Q: The target is an Arc family DNA-binding protein from Stenotrophomonas, possibly just one domain of it.

Target sequence: MTADAPHFKIRLPRTLKAKLDQASRLSGLSITAEIVYRLEDSFASIETKMLEHRFDELDTVNREIDDLQAFIDKGDADKQAIENARTQLQSLQRWHELLIDQVSHLTMEVSKQQEQSPPKRASRK

Starting nanobody, numbered sequentially along the chain: DVQLQASGGGSVQAGGSLRLSCVASQNISSFEQLGWYRQVPGSQRERVALIFDDVTFYAGSVEGRFTISRDNAKNSIYLQMNNLKPEDSAVYYCRAVNNRSYWGQGTQVTVSS

The two are predicted to dock like this:
Amino acid sequence: MTADAPHFKIRLPRTLKAKLDQASRLSGLSITAEIVYRLEDSFASIETKMLEHRFDELDTVNREIDDLQAFIDKGDADKQAIENARTQLQSLQRWHELLIDQVSHLTMEVSKQQEQSPPKRASRK
Amino acid sequence: DVQLQASGGGSVQAGGSLRLSCVASQNISSFEQLGWYRQVPGSQRERVALIFDDVTFYAGSVEGRFTISRDNAKNSIYLQMNNLKPEDSAVYYCRAVNNRSYWGQGTQVTVSS
């Protein structure tokens, strides 16, 4: 990322601007710093929610894979049904790989955010 | 096939602690996900805690109270549960995932008020 920070203009509702002014006064941070902090915090929350959805998706795909594998392993369906199930299983396994890649990326982003958590006070043994 | 054996459940009063263990029949370092789920009768299994690529994730209802960990040398996954509440009562299942999902048979946790 470049050190050169882009600029842009936006209009804020008057009540929101007043809340930011008050937050700036209480924190001692500039209005810009308050906005940047809150936007960064919002994206961390969004990434966590996206990750939860991806884990839900993984749970679903994994169940479907398990079901198809059990159907194939039982082996008492006709040959065409088993072949159709093998084809569908291949497609689900490719989807699983794509989901794993997405989760890996999001996990790295969430890991960076966890490094910003306050340290625990409890003693370590 | 991979077999997972969960243990460590039991009855405890609210505010108490339990430690769940799950032993795998093969090396757990080969799995992309390791986790704990729980199920109350009549409901779907709920994701409680998860390890993915050494990063941990928790359901909001247990964050700060539960800690998932693993010990690769012992092929084991743990769930430390502190400050237990009656709503934590459920059957807890460990899970390991690679190209397939493998489940433990479950261990009952009962928290009385």

All structures and binding effects here are computed, not measured.

Is V97Y in the binder favourable or unfavourable for binding?

A: Favourable, by prediction, and it becomes the reference. V97 in CDR3 only grazes target N62, whereas the larger tyrosine packs against I65 and H96, plausibly adding buried surface. The pose shifts too: binder R95 and the N99 backbone gain hydrogen bonds to target N62 and Q93, while framework Y37 leaves target D59.

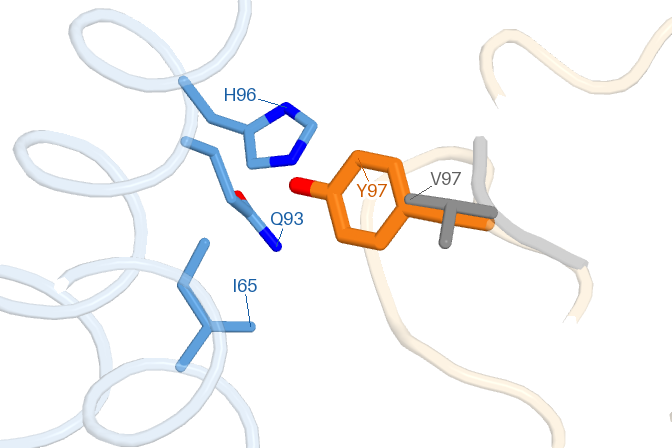
V97Y near target I65, Q93 and H96, with the old side chain gray, the new one orange and target residues blue. The close-ups each come from a single predicted structure, whose polar contacts are dashed; the text follows the consensus of the predictions, so the two can differ.

Q: Say we introduce Y97F+R100D. Gain, loss or no real change?

A: A large predicted loss, with no reliable pose. Y97 loses only its hydroxyl, but R100 in CDR3 gives up packing on target Q69 and a salt bridge to D73. An aspartate might repel D73, though the two effects cannot be separated.

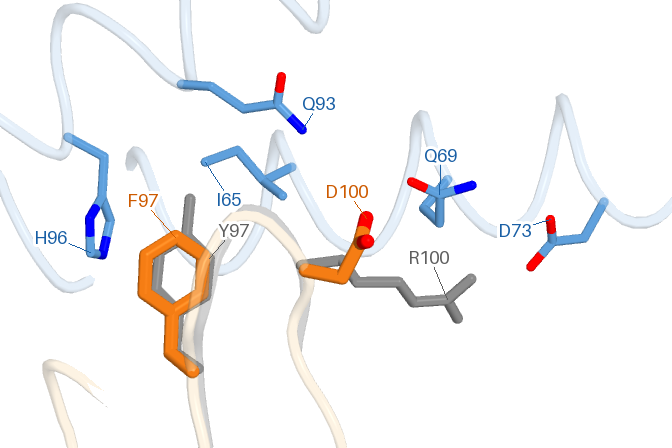
Y97F+R100D overlaid on the reference pose, near target I65, Q69, D73 and H96.

Q: Does the L50G+D53L variant outperform the reference?

A: No, it is predicted to underperform badly, and its placement is uncertain. In CDR2, L50 packs against target F55, while D53 just brushes S104. Glycine removes a hydrophobic side chain, a likely cost, though D53L may contribute.

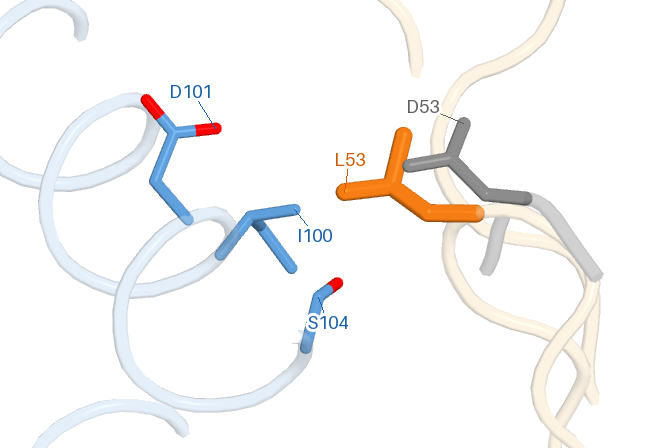
D53L overlaid on the reference pose, near target I100, D101 and S104.

Q: Would D53V+R95L tighten or loosen the grip?

A: Loosen it, in the model. Neither new side chain keeps steady contact with the target. D53 had little to lose, but leucine cannot replace the hydrogen bond from R95 in CDR3 to target N62. The binder's N99 also loses its bond to target Q93.

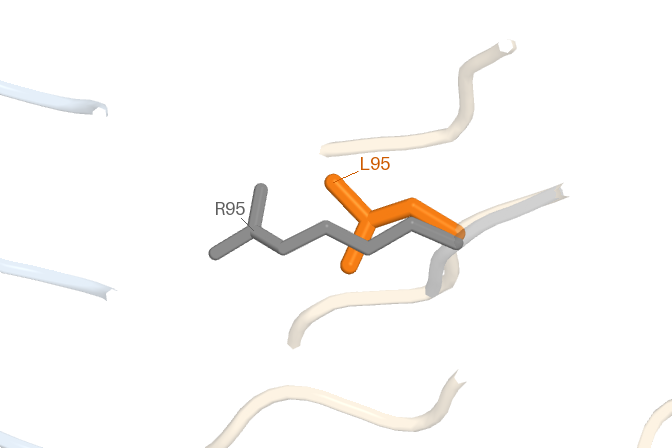
R95L, with no target residue close enough to be drawn.

Q: Does L50H+T56Y leave the target bound more firmly?

A: No, far less firmly by prediction, with no dependable pose. Histidine puts a polar ring where L50 meets target F55, and tyrosine enlarges a CDR2 residue that hardly reaches T107. Both variants replacing L50 fare badly, suggesting that leucine matters, although neither isolates it.

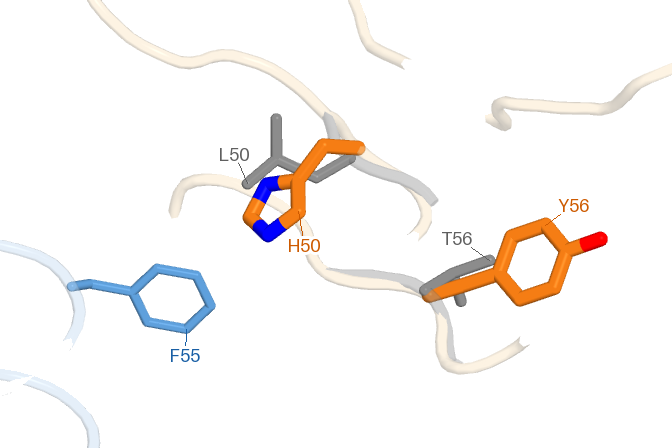
L50H+T56Y overlaid on the reference pose, near target F55.

Q: Is N99L favourable or unfavourable?

A: Unfavourable, as computed. The backbone of N99 in CDR3 hydrogen-bonds to target Q93, whereas leucine merely skims Q93 and E97. A bulky hydrophobic group may suit this polar patch poorly and disturb the loop.

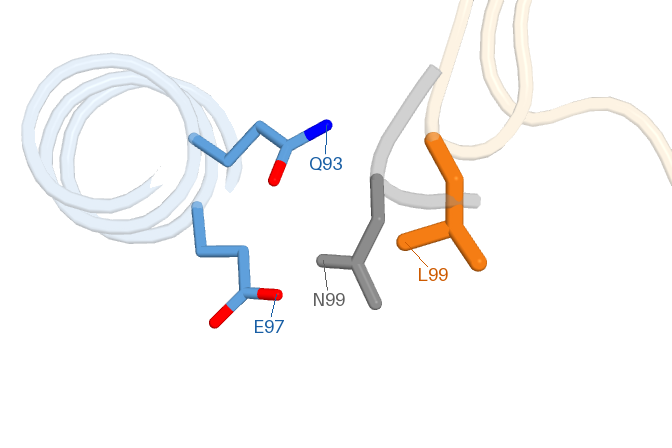
N99L beside target Q93 and E97.

Q: Suppose we make V55I. Gain, loss or no real change?

A: No real change is predicted, so the reference keeps valine. V55 in CDR2 rests against target T107 and M108. Isoleucine retains both and also reaches S104, so the extra carbon seems to fit without adding much.

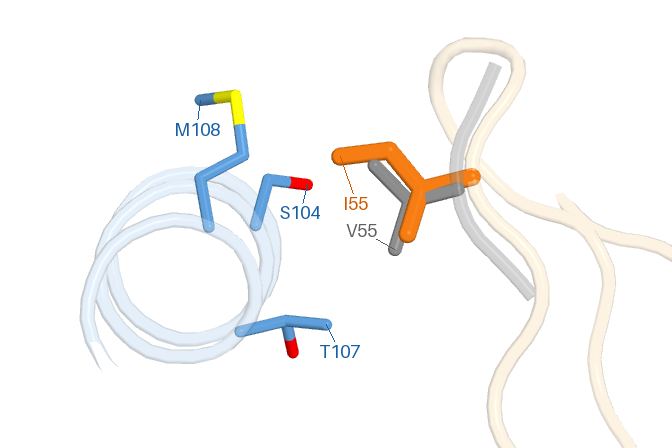
V55I beside target S104, T107 and M108.

Q: Does D54S+V55Y outperform the reference?

A: No, it is expected to underperform. Serine loses the faint contact of D54 in CDR2 with target M108, and tyrosine keeps T107 but also loses M108. New hydrogen bonds elsewhere do not compensate. The ring may be too large for a site that accepts valine and isoleucine, but D54S could share the blame.

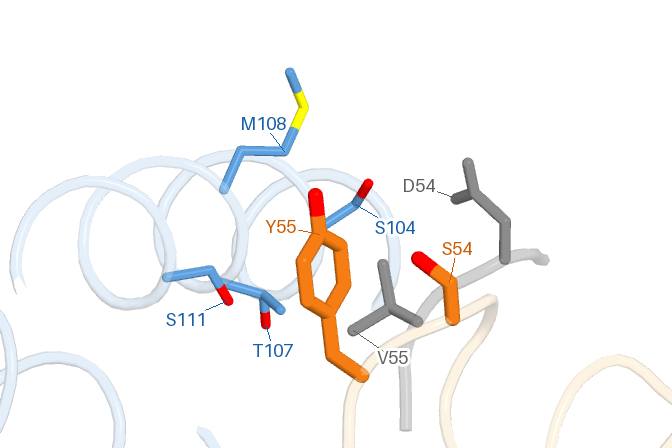
D54S+V55Y near target S104, T107, M108 and S111.

Q: Would N99F tighten or loosen the grip?

A: Loosen it, the prediction says. No trustworthy pose emerges, so the fate of the backbone bond to target Q93 is unclear. Together with N99L, this suggests that large hydrophobic side chains are unwelcome here.

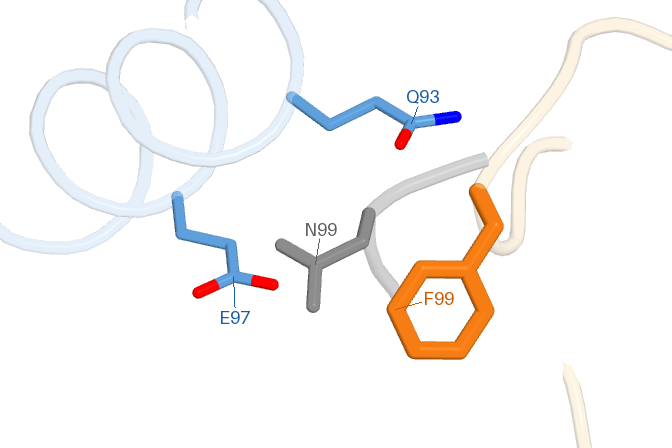
N99F near target Q93 and E97.

Q: Is the target held more firmly with F57I+Y97L?

A: No, less firmly in the model, and the pose is uncertain. In the reference, F57 in CDR2 packs against target F55, and Y97 against I65 and H96. Both replacements remain hydrophobic, so the loss of broad, flat rings may matter, at either position or both.

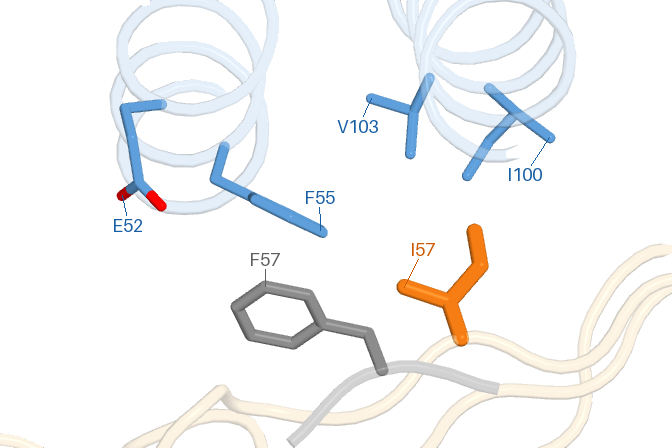
F57I near target E52, F55, I100 and V103.

Q: Is R95H favourable or unfavourable?

A: Predicted to be unfavourable. Arginine hydrogen-bonds to target N62, which the shorter histidine scarcely touches. Binder N99, R100 and S101 also lose their polar links to target Q93, D73 and D66, although binder Y37 regains D59. Arginine's reach may help seat all of CDR3, consistent with the variant containing R95L.

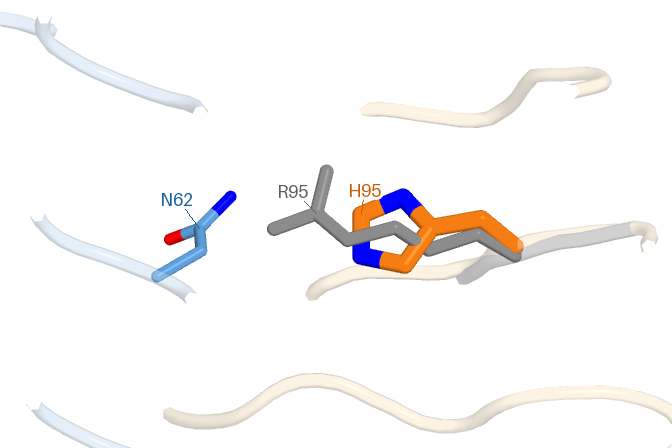
R95H beside target N62.

Q: Say we introduce E32R+F52L. Gain, loss or no real change?

A: A predicted gain, and this becomes the reference. E32 in CDR1 only brushes target H96, E97 and I100. Arginine forms salt bridges with E97 and D101 and packs on I100, matching an acidic patch with a positive charge. In CDR2, L52 keeps the phenylalanine's contacts with target F55 and V103 but loses S104. Binder Q33 also gains a hydrogen bond to target N62. The charge reversal is an appealing explanation, but neither substitution is tested alone.

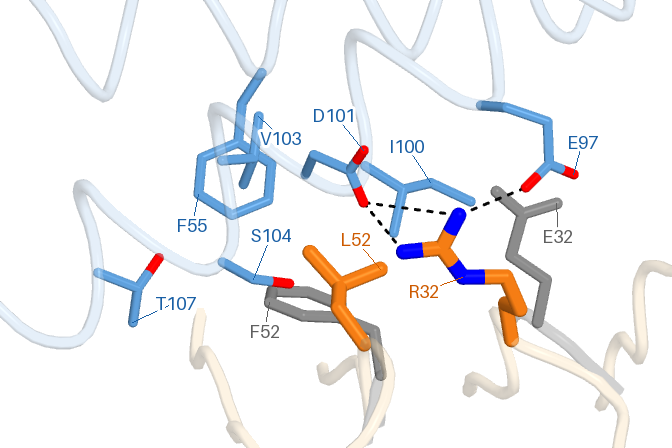
E32R+F52L near target F55, E97, I100, D101 and V103.

Q: Does Q33E+N99G outperform that reference?

A: Yes, it is predicted to outperform, and it takes over as the reference. Glutamate at CDR1 position 33 keeps the hydrogen bond to target N62, adds one to H96 and packs against that ring. G99 preserves the backbone bond to target Q93, which needs no side chain. Either the added contacts or a more flexible loop could account for the gain.

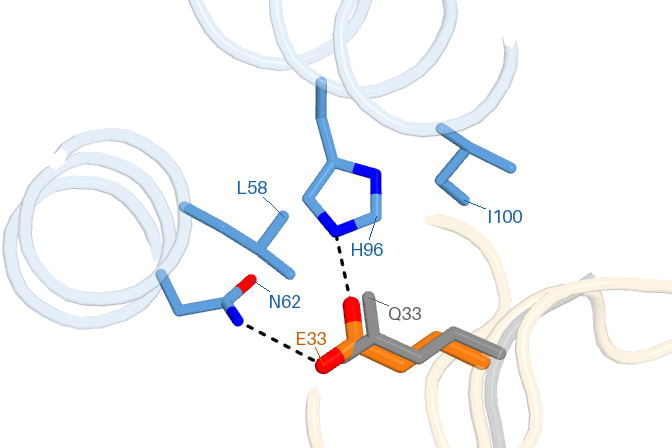
Q33E beside target L58, N62, H96 and I100.

Q: Would E33D+Y97K tighten or loosen the grip?

A: Loosen it greatly, as modelled. The shorter aspartate holds target H96 but no longer bonds to N62. Lysine packs against target N62 and H96, giving up tyrosine's contact with I65. Lost reach and lost hydrophobic packing could both contribute.

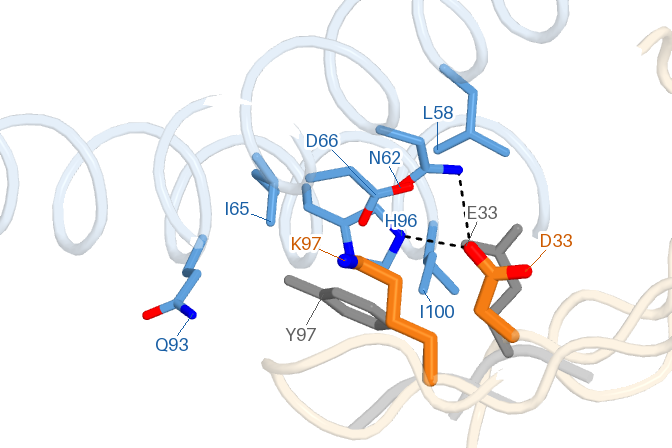
E33D+Y97K near target N62, I65, D66 and H96.

Q: Does R100Q+S101A leave the target bound more firmly?

A: No, about as firmly by prediction, so the reference stays. Glutamine still packs on target Q69 but loses the salt bridge to D73. Alanine trades serine's hydrogen bond to target D66 for a backbone bond to Q69. Binder R95 and W103 pick up D66, through a salt bridge and packing respectively, which may offset those losses.

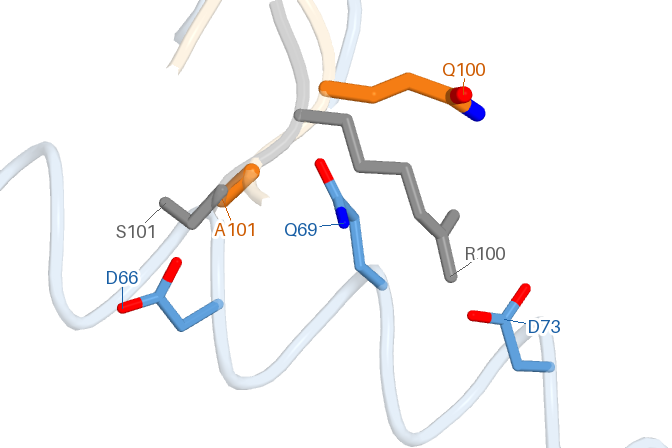
R100Q+S101A near target D66, Q69 and D73.

Q: Is G99I+R100N favourable or unfavourable?

A: Unfavourable, by prediction. Isoleucine keeps the backbone bond to target Q93 and adds packing there, but asparagine loses the D73 salt bridge and only grazes Q69 and Q93. The previous variant tolerates losing that bridge, so weaker Q69 packing or renewed bulk at binder position 99 seems the likelier cause.

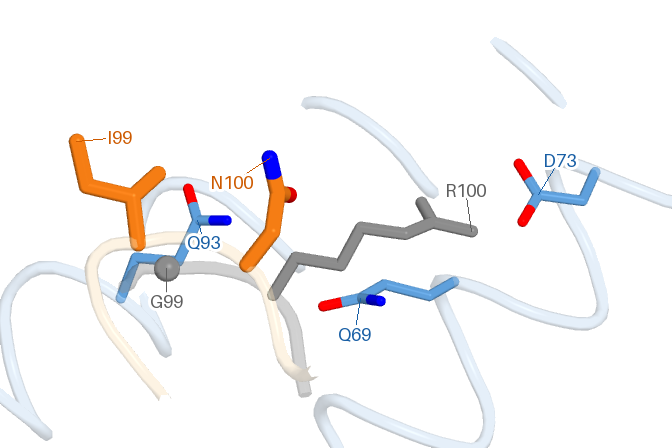
G99I+R100N near target Q69, D73 and Q93.

Q: Which design is best overall?

A: The one carrying E32R+Q33E+F52L+V97Y+N99G. It is predicted to bind far better than the start, although its modelled interface is only moderately confident.

Final sequence: DVQLQASGGGSVQAGGSLRLSCVASQNISSFRELGWYRQVPGSQRERVALILDDVTFYAGSVEGRFTISRDNAKNSIYLQMNNLKPEDSAVYYCRAYNGRSYWGQGTQVTVSS

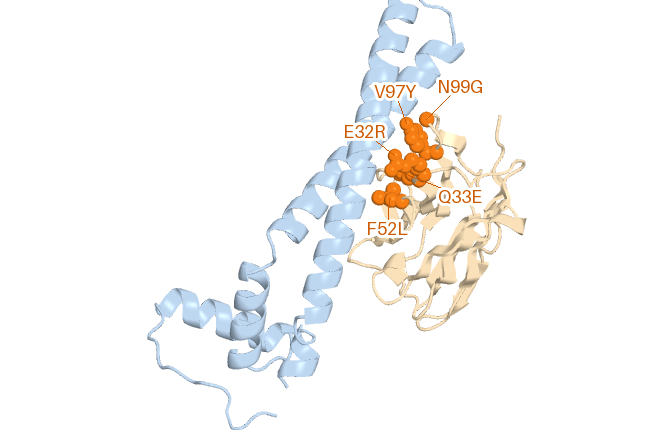
The final complex, with the target pale blue, the binder pale orange and the side chains that differ from the start as orange spheres.

Q: What does this target want from a binder?

A: The predictions favour hydrophobic packing combined with long polar side chains against its helices. Binder L50, L52 and F57 gather around target F55, with L52 also meeting L58, I100 and V103. Valine or isoleucine suits binder position 55, beside target T107. Tyrosine at 97 covers target I65 and H96, and is the only gain traced to a single substitution.

Among the binder's polar residues, the predictions favour R32 against target E97 and D101, E33 bridging N62 and H96, and R95 reaching N62. Framework R47 pairs with target D59, though it is never varied. Position 99 does well as glycine, bonding to target Q93 through its backbone, while 100 seems to need enough length to pack on Q69, with positive charge optional.

The clearest things to avoid are bulky hydrophobic residues at 99 and replacing R95 with histidine. On the weaker evidence of paired substitutions, the predictions also disfavour removing L50, losing the rings at 57 or 97, shortening E33, placing tyrosine at 55 and putting an acid at 100, near target D73.